Scientist: The surface our binder covers is a mostly helical patch, with adjoining loops and a little strand, on the molybdopterin synthase sulfur carrier subunit from an Actinomycetes bacterium.

The target sequence is: MQQVQVHLFAGARATSSDVIEVSPGTLTSVLEQCIAKYPSLSQAIPQCAYLVNGLTCGDMEQEISAGSRVDVLPRFAGGA

The starting antibody Fv is: VH: EVQLQQSGTVLARPGASVKMSCEASGYNFTHHLIHWLKKRPGQGLEWIGTIYPYDDDTSYNQRFKGKAKLTAVTSTSTAYMELSSLTNEDSAVYYCTRLAFSAGRLLGFGYWGQGTTLTVSS VL: DIQMTQTTSSLSASLGDRVTISCRASQDINNNLTWYQQKPDGTVKLLIYYASNLQSGVPSRFSGSGSGTDYSLTISNLEQEDVANYFCQQHEDYPLTFGGGTKLEIK

A model of the two together, with the target as the first chain:
Amino acid sequence: MQQVQVHLFAGARATSSDVIEVSPGTLTSVLEQCIAKYPSLSQAIPQCAYLVNGLTCGDMEQEISAGSRVDVLPRFAGGA
Amino acid sequence: EVQLQQSGTVLARPGASVKMSCEASGYNFTHHLIHWLKKRPGQGLEWIGTIYPYDDDTSYNQRFKGKAKLTAVTSTSTAYMELSSLTNEDSAVYYCTRLAFSAGRLLGFGYWGQGTTLTVSS
Amino acid sequence: DIQMTQTTSSLSASLGDRVTISCRASQDINNNLTWYQQKPDGTVKLLIYYASNLQSGVPSRFSGSGSGTDYSLTISNLEQEDVANYFCQQHEDYPLTFGGGTKLEIK
Repeated sequence: MQQVQVHLFAGARATSSDVIEVSPGTLTSVLEQCIAKYPSLSQAIPQCAYLVNGLTCGDMEQEISAGSRVDVLPRFAGGA
Repeated sequence: EVQLQQSGTVLARPGASVKMSCEASGYNFTHHLIHWLKKRPGQGLEWIGTIYPYDDDTSYNQRFKGKAKLTAVTSTSTAYMELSSLTNEDSAVYYCTRLAFSAGRLLGFGYWGQGTTLTVSS
Repeated sequence: DIQMTQTTSSLSASLGDRVTISCRASQDINNNLTWYQQKPDGTVKLLIYYASNLQSGVPSRFSGSGSGTDYSLTISNLEQEDVANYFCQQHEDYPLTFGGGTKLEIK
């Protein structure tokens, strides 16, 4: 079964792995599965931005298809 | 509104098996994990395991492997837990739960079923 | 497994009092701690997430504090509706584990 590959950037990592494979679903579901595998990610994830197949995704309910790539990126530190 | 409705009280004999249900509504059932918990009197809750209804992927607390089996039926938005080889130690209230999120942030178990009481007696 | 301990199993206080309920982890859980309220009718409500963040809709008289292995839930200005069982839960590592609970009664 094809999976979704979640690529963690340095600021989002809480594991020894930079890539997590999870099942398709909404962006929320994809992140929930990551947290289910590595519970400590729950603190890092709210501070991140997301790319879905290279495009910025702000819609947490967007469907993420099998074979997709999700990049979890640090937010900019400034401007807050 | 997210709701989890659990099946009713169960009386069983030692050695039997039982299957209890958790019917979900108010959200897309295939998009969220269902977790199962056990509560015995005088003890804290125990985490049994979780199922992802999209593909039936499961993960279990090692203490419940072989005791509990989690399944889901997407057409009825219902998760099931089967407990086998029942003993008095299986007498408990069992909860199904779902994680709650706000703006991508995990909050914890924000949605709870009302509980299913299982009594195992000879 | 990470053990979660609430040494006080029951607690009795007066309306308007301030009470503190403790929860200790067997190892550092890095503030990955949630507090729940279970009312006598069995309903469960999430109160505090990440040790100190108040859930939406929860009265501000509830607060959480602590770090490392030691955490506390504080309830100020106790009201009758606060009669409940309060328990903590860690989500640092699997299996997810819970404190044994502290039953709060109003005398």

Colleague: Numbering is sequential along each chain, with H: for the heavy chain, L: for the light and no prefix for the target. All structures and binding effects here are predicted, and none is measured.

Scientist: The first step combines H:H32D in CDR-H1 with H:Y52F and H:Y54K in CDR-H2. What do the old residues touch?

Colleague: The starting pose is too uncertain to say. The combination is disfavored by the calculation, and its own pose is no clearer, so I can't single out a cause.

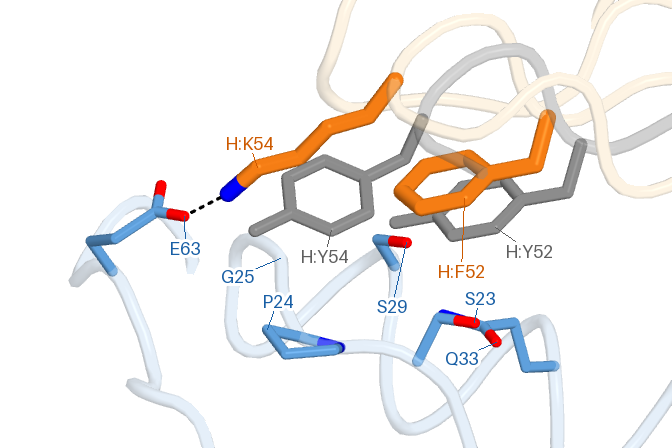
H:Y52F and H:Y54K near target Ser23, Pro24, Ser29 and Gln33, with old side chains gray, new ones orange and target residues blue. Here and below, any dashes link polar atoms that lie close in one sampled model; some don't hold up in repeat predictions, and the text doesn't count them.

Scientist: What about reversing a charge in CDR-H2 with H:D55K, again with no known contacts?

Colleague: That is expected to hurt. The pose remains unresolved and offers no explanation. The starting design stays the running best.

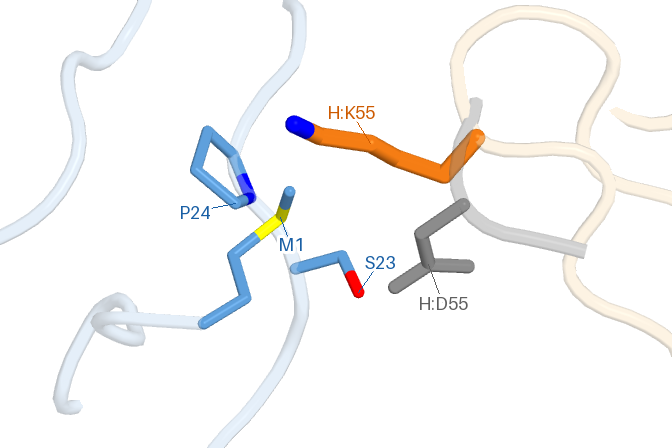
H:D55K beside target Met1, Ser23 and Pro24.

Scientist: H:A103G removes a methyl group in CDR-H3, where the alanine's partners are also unknown. What happens?

Colleague: The modelled interface improves, and this becomes the running best. The glycine makes no consistent contact with the target, so its backbone freedom may be helping the loop settle.

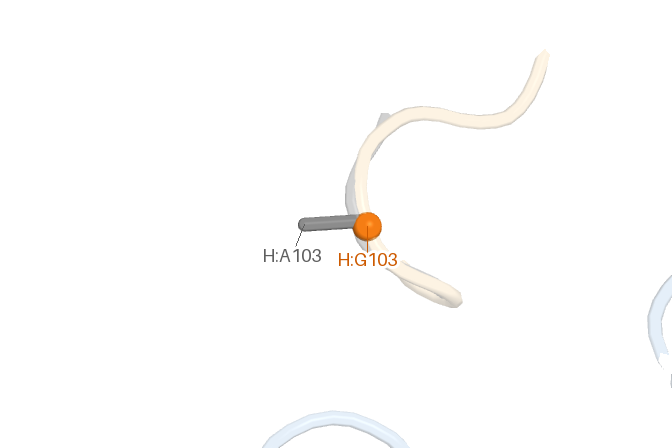
H:A103G, with no target residue close enough to be drawn.

Scientist: In the same loop, H:Phe101 rests against Thr28 and Glu32. How does H:F101Y fare?

Colleague: It is strongly disfavored, and the pose becomes unreliable. The only addition is a hydroxyl, so perhaps this spot lacks the room or the polar partner for one.

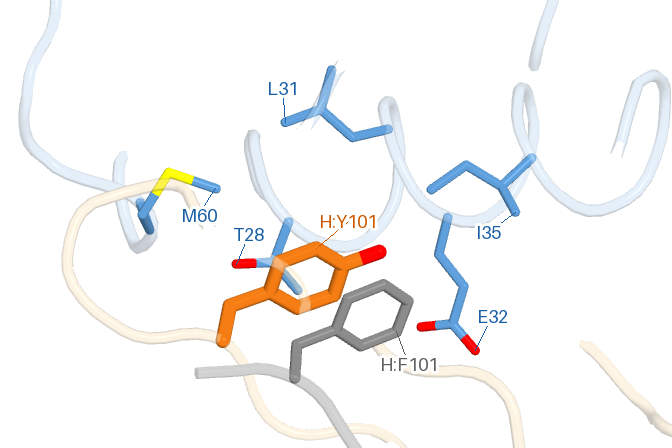
H:F101Y among target Thr28, Leu31, Glu32, Ile35 and Met60.

Scientist: H:Tyr54 lies against the target loop at Ser23 and Pro24. What does H:Y54A do?

Colleague: The modelled interface deteriorates sharply, leaving no trustworthy pose. Aromatic rings stack well on proline, and alanine probably can't replace that surface.

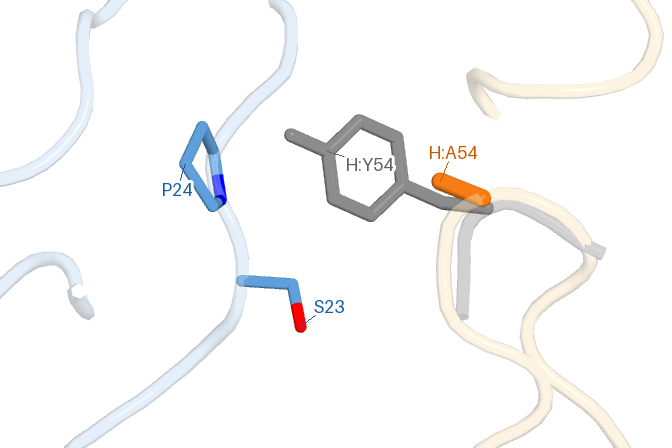
H:Y54A next to target Ser23 and Pro24.

Scientist: And H:L106Y in CDR-H3, where the leucine touches Ile35 and Ser42?

Colleague: Predicted binding is about the same. Tyrosine meets those same residues, apparently gaining nothing from its size, and the running best keeps leucine.

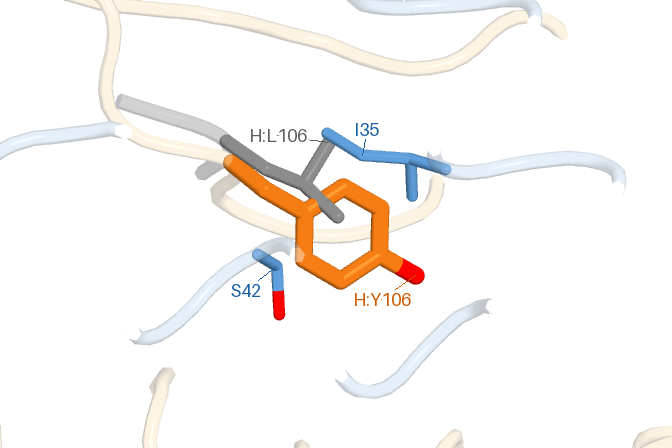
H:L106Y with target Ile35 and Ser42.

Scientist: H:Y54V puts a branched hydrophobic side chain where the ring meets Ser23 and Pro24. How does that compare with the running best?

Colleague: It is predicted to impair binding, and the pose is again uncertain. Taken with alanine, this suggests the site needs the ring's reach or flat face.

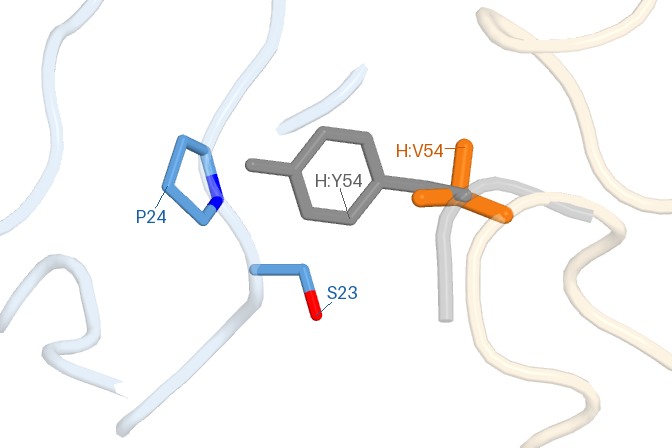
H:Y54V facing target Ser23 and Pro24.

Scientist: Next come H:L99Y and H:R105P in CDR-H3, with L:N30T in CDR-L1. H:Leu99 touches Glu32, H:Arg105 touches Pro46, and the backbone of L:Asn30 hydrogen-bonds to Gln43.

Colleague: Together they make little difference to the prediction and aren't kept. Tyrosine only grazes Glu32 and Ile35, while proline still meets Pro46. Threonine preserves the bond to Gln43, plausibly because a backbone bond needs no particular side chain.

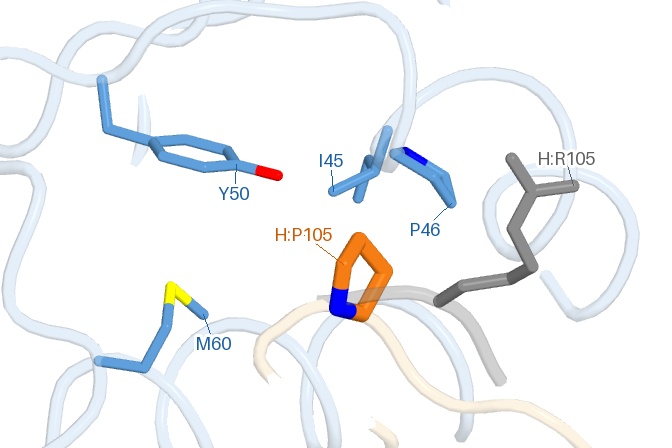
H:R105P near target Ile45, Pro46, Tyr50 and Met60.

Scientist: In CDR-L3, L:Tyr94 covers Ala36 and Pro39 and hydrogen-bonds to the Ala36 backbone. What about L:Y94N?

Colleague: The calculation favors it strongly, making it the running best. Asparagine bonds to the backbones of both Ala36 and Lys37 and still touches Pro39. L:Leu96 now reaches Pro39 too, though H:Tyr54 loses Ser23. A short amide probably suits the exposed backbone at this helix end and lets the loop sit closer.

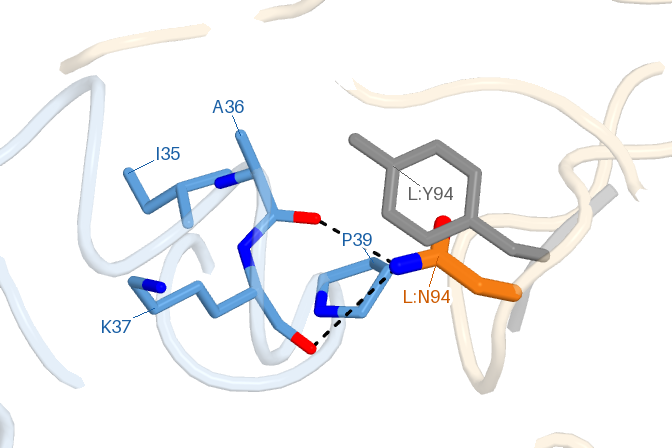
L:Y94N beside target Ile35, Ala36, Lys37 and Pro39.

Scientist: Now take H:Y54E, L:N94F and L:L96Y together. H:Tyr54 rests on Pro24, L:Asn94 has those backbone bonds, and both light-chain residues touch Pro39.

Colleague: That is expected to hurt badly, and no dependable pose emerges. Phenylalanine can't make the amide's hydrogen bonds and glutamate lacks a ring for Pro24, but the blame can't be divided among the replacements.

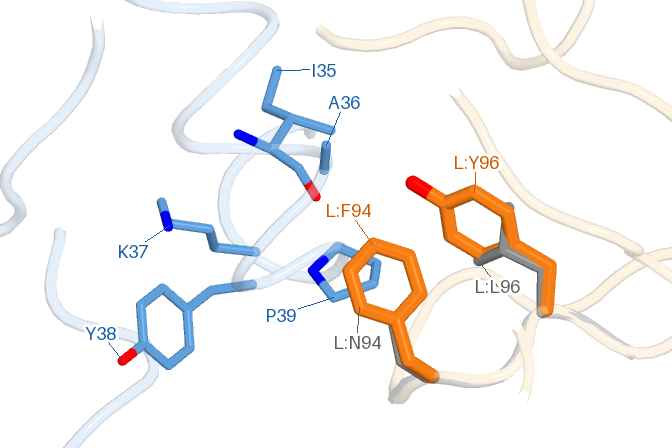
L:N94F and L:L96Y, laid onto the earlier design's pose, near target Ala36, Lys37 and Pro39.

Scientist: H:His31 in CDR-H1 leans on Thr26. What comes of H:H31F?

Colleague: The calculation is essentially indifferent. The new ring rests on Gly25 instead, which looks like an even trade, so the running best stands.

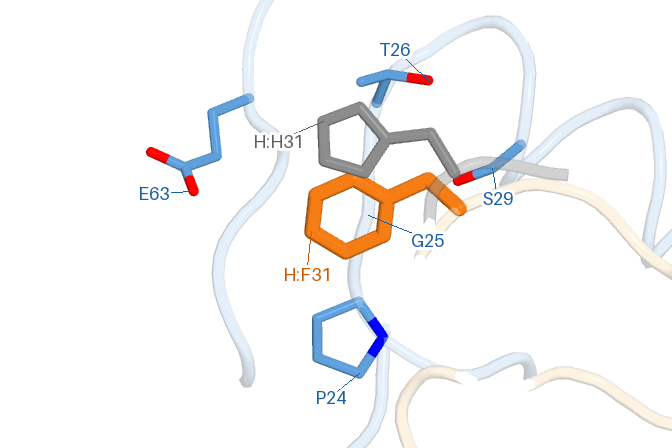
H:H31F near target Pro24, Gly25 and Thr26.

Scientist: Suppose H:H31F comes with H:H32R and H:G104P. H:His31 touches Thr26, H:His32 hydrogen-bonds to Glu32, and H:Gly104 in CDR-H3 has no lasting contact.

Colleague: This set is predicted to improve binding, and all three enter the running best. Phenylalanine again meets Gly25. Arginine lies along Thr28 and Glu32 and forms a salt bridge with the glutamate, while proline nestles against Pro46, Tyr50 and Met60.

Nearby, H:Phe101 trades Thr28 for Ile35, and H:Leu99 eases off Glu32. L:Tyr50 gains a hydrogen bond to Ser42, and the backbone bond with Ser40 passes from L:His91 to L:Glu92. Since H:H31F alone is neutral, the charge pairing or the proline's hydrophobic fit likely supplies the gain, but neither is isolated.

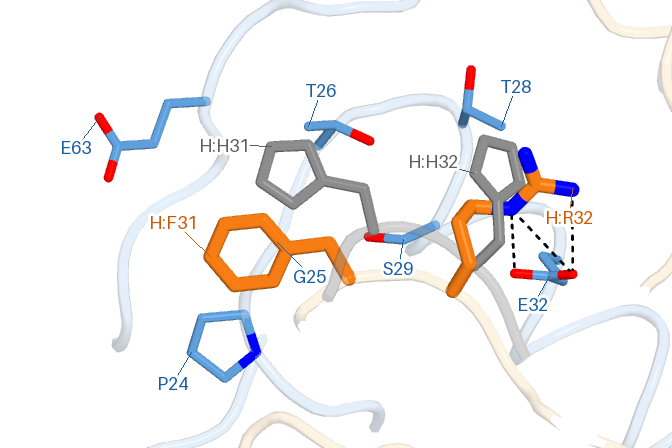
H:H31F and H:H32R with target Gly25, Thr26, Thr28 and Glu32.

Scientist: What about H:Y52N, H:F101K and L:H91V? H:Tyr52 spans Ser23, Pro24, Ser29 and Gln33, hydrogen-bonding to Ser29 and the Pro24 backbone. H:Phe101 touches Glu32 and Ile35, and L:His91 in CDR-L3 touches Pro39.

Colleague: The modelled interface deteriorates. Asparagine offers only a hydrogen bond to Gln33, lysine moves to Thr28 and a salt bridge with Glu61, and valine just brushes Pro39 and Ser40. H:Phe31 shifts to Thr26 and Glu63, H:Leu33 gains Gln33, and H:Pro104 loses Pro46 and Tyr50. The lost packing may outweigh the new contacts, though no single replacement can be blamed.

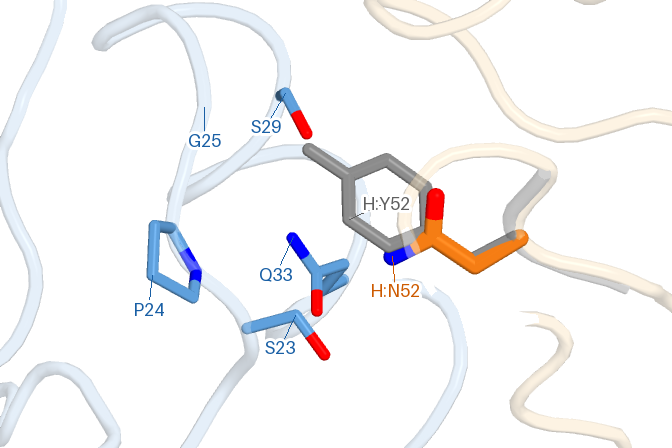
H:Y52N among target Ser23, Pro24, Ser29 and Gln33.

Scientist: H:Leu99 now only skims Glu32. How does H:L99Y do by itself?

Colleague: It is expected neither to help nor to hurt. Tyrosine makes fuller contact with Glu32, but that seems to count for little, and leucine stays.

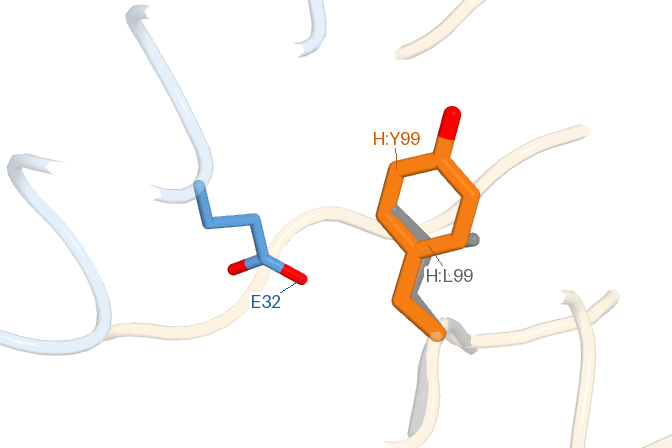
H:L99Y next to target Glu32.

Scientist: Consider H:F101L, H:P104V and L:N94Y. H:Phe101 meets Glu32 and Ile35, H:Pro104 meets Pro46, Tyr50 and Met60, and L:Asn94 touches Pro39 and bonds to the Ala36 and Lys37 backbones.

Colleague: The calculation disfavors this group. Leucine scarcely reaches Thr28, although valine finds Leu31, Ile45, Pro46 and Met60. Tyrosine covers Ala36 and Pro39 without the hydrogen bonds, while L:Glu92 loses its bond to Ser40 and L:Leu96 leaves Pro39. Undoing the earlier gain at L:94 could explain much of this, though the heavy-chain replacements may contribute.

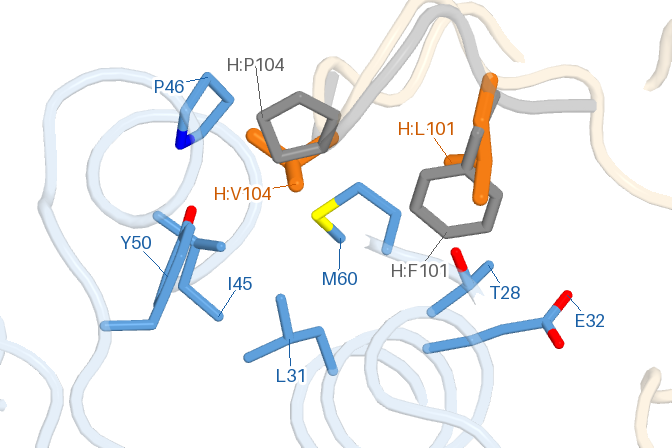
H:P104V and H:F101L near target Thr28, Leu31, Ile45, Pro46 and Met60.

Scientist: H:Phe31 sits on Gly25. What does H:F31L do?

Colleague: The prediction hardly moves, so phenylalanine stays. Leucine lightly touches Gly25, Thr26, Ser29 and Glu32, and H:Leu33 picks up Gln33. With histidine, phenylalanine and leucine faring alike, this position appears tolerant.

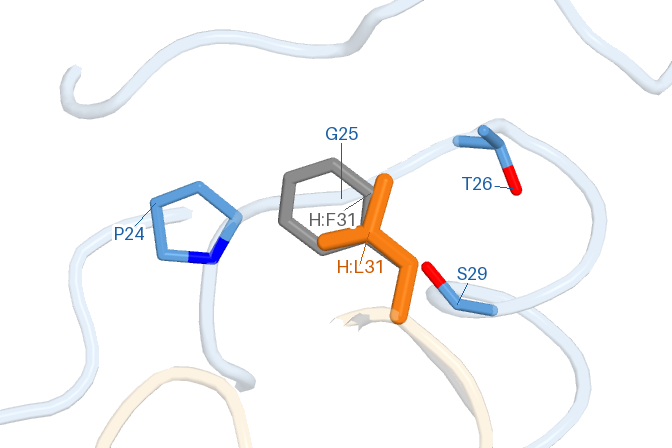
H:F31L beside target Gly25, Thr26 and Ser29.

Scientist: And H:R105V, where the arginine lies against Pro46?

Colleague: Expected binding is much the same, and the running best is unchanged. Valine keeps that contact, as proline does in the earlier combination, so the charge seems dispensable.

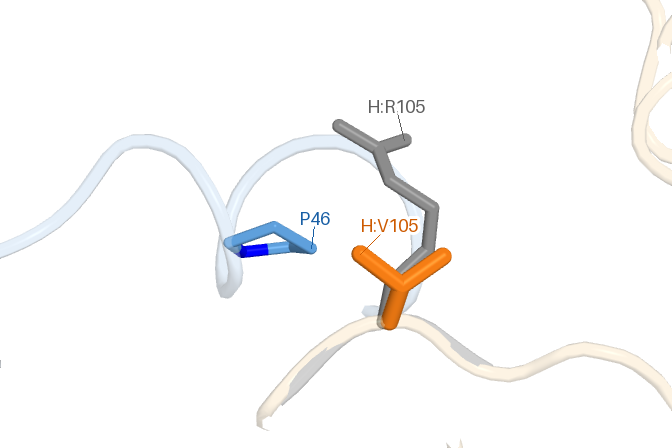
H:R105V against target Pro46.

Scientist: H:Leu106 now touches Ser42. What happens with H:L106K?

Colleague: The calculation shows no clear preference, and leucine is retained. Lysine has no stable partner, and H:Pro104 loses Pro46, Tyr50 and Met60. Meanwhile H:Phe31 gains Thr26, H:Leu33 gains Gln33 and H:Phe101 gains Thr28. Those gains may offset the losses, which cautions against calling the proline's contacts essential.

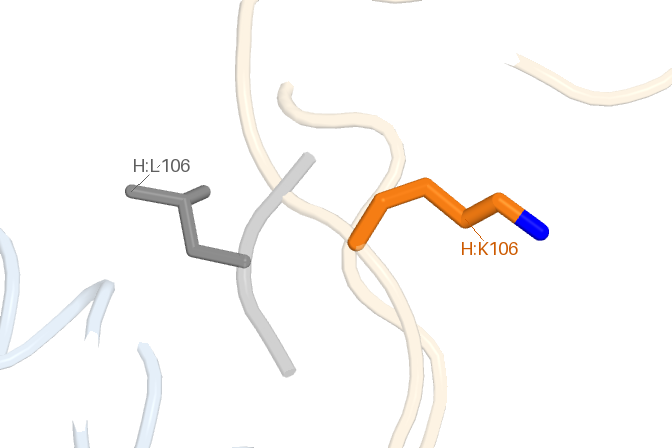
H:L106K, with the old binder laid onto the new pose and no target residue close enough to be drawn.

Scientist: Which design comes out best overall?

Colleague: The one carrying H:H31F, H:H32R, H:A103G, H:G104P and L:Y94N. It is strongly favored over the start, and its interface is predicted with confidence.

Its sequence is: VH: EVQLQQSGTVLARPGASVKMSCEASGYNFTFRLIHWLKKRPGQGLEWIGTIYPYDDDTSYNQRFKGKAKLTAVTSTSTAYMELSSLTNEDSAVYYCTRLAFSGPRLLGFGYWGQGTTLTVSS VL: DIQMTQTTSSLSASLGDRVTISCRASQDINNNLTWYQQKPDGTVKLLIYYASNLQSGVPSRFSGSGSGTDYSLTISNLEQEDVANYFCQQHEDNPLTFGGGTKLEIK

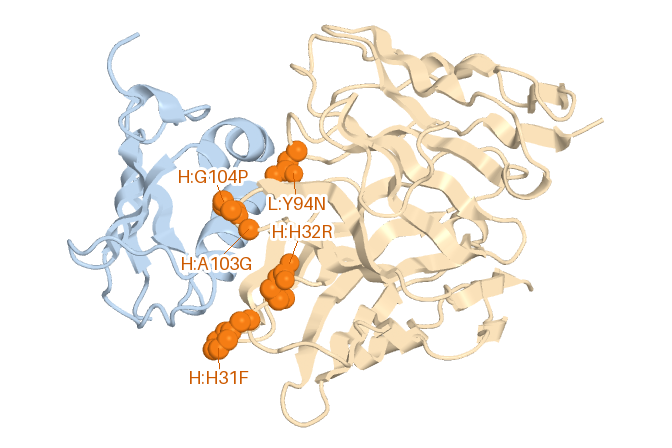
The whole final complex, with the target pale blue, the binder pale orange and side chains that differ from the start as orange spheres.

Scientist: So what does this target want from a binder?

Colleague: The predictions favor aromatic packing combined with well-placed polar groups. Single replacements support asparagine at L:94 for the Ala36 and Lys37 backbones, phenylalanine at H:101 against Glu32 and Ile35, tyrosine at H:54 on Pro24, and glycine at H:103. They also favor aspartate over lysine at H:55, which hydrogen-bonds to Ser23 in the final model.

Combined steps give less direct support for tyrosine at H:52 across Pro24 and Ser29, arginine at H:32 paired with Glu32, and proline at H:104 near Pro46, Tyr50 and Met60. The light chain completes the modelled interface around Pro39, Ser40, Ser42 and Gln43, while H:31, H:99, H:105 and H:106 tolerate the alternatives tried.

The predictions argue against small aliphatic residues at H:54, an added hydroxyl at H:101, a positive charge at H:55 and an aromatic ring in place of the amide at L:94.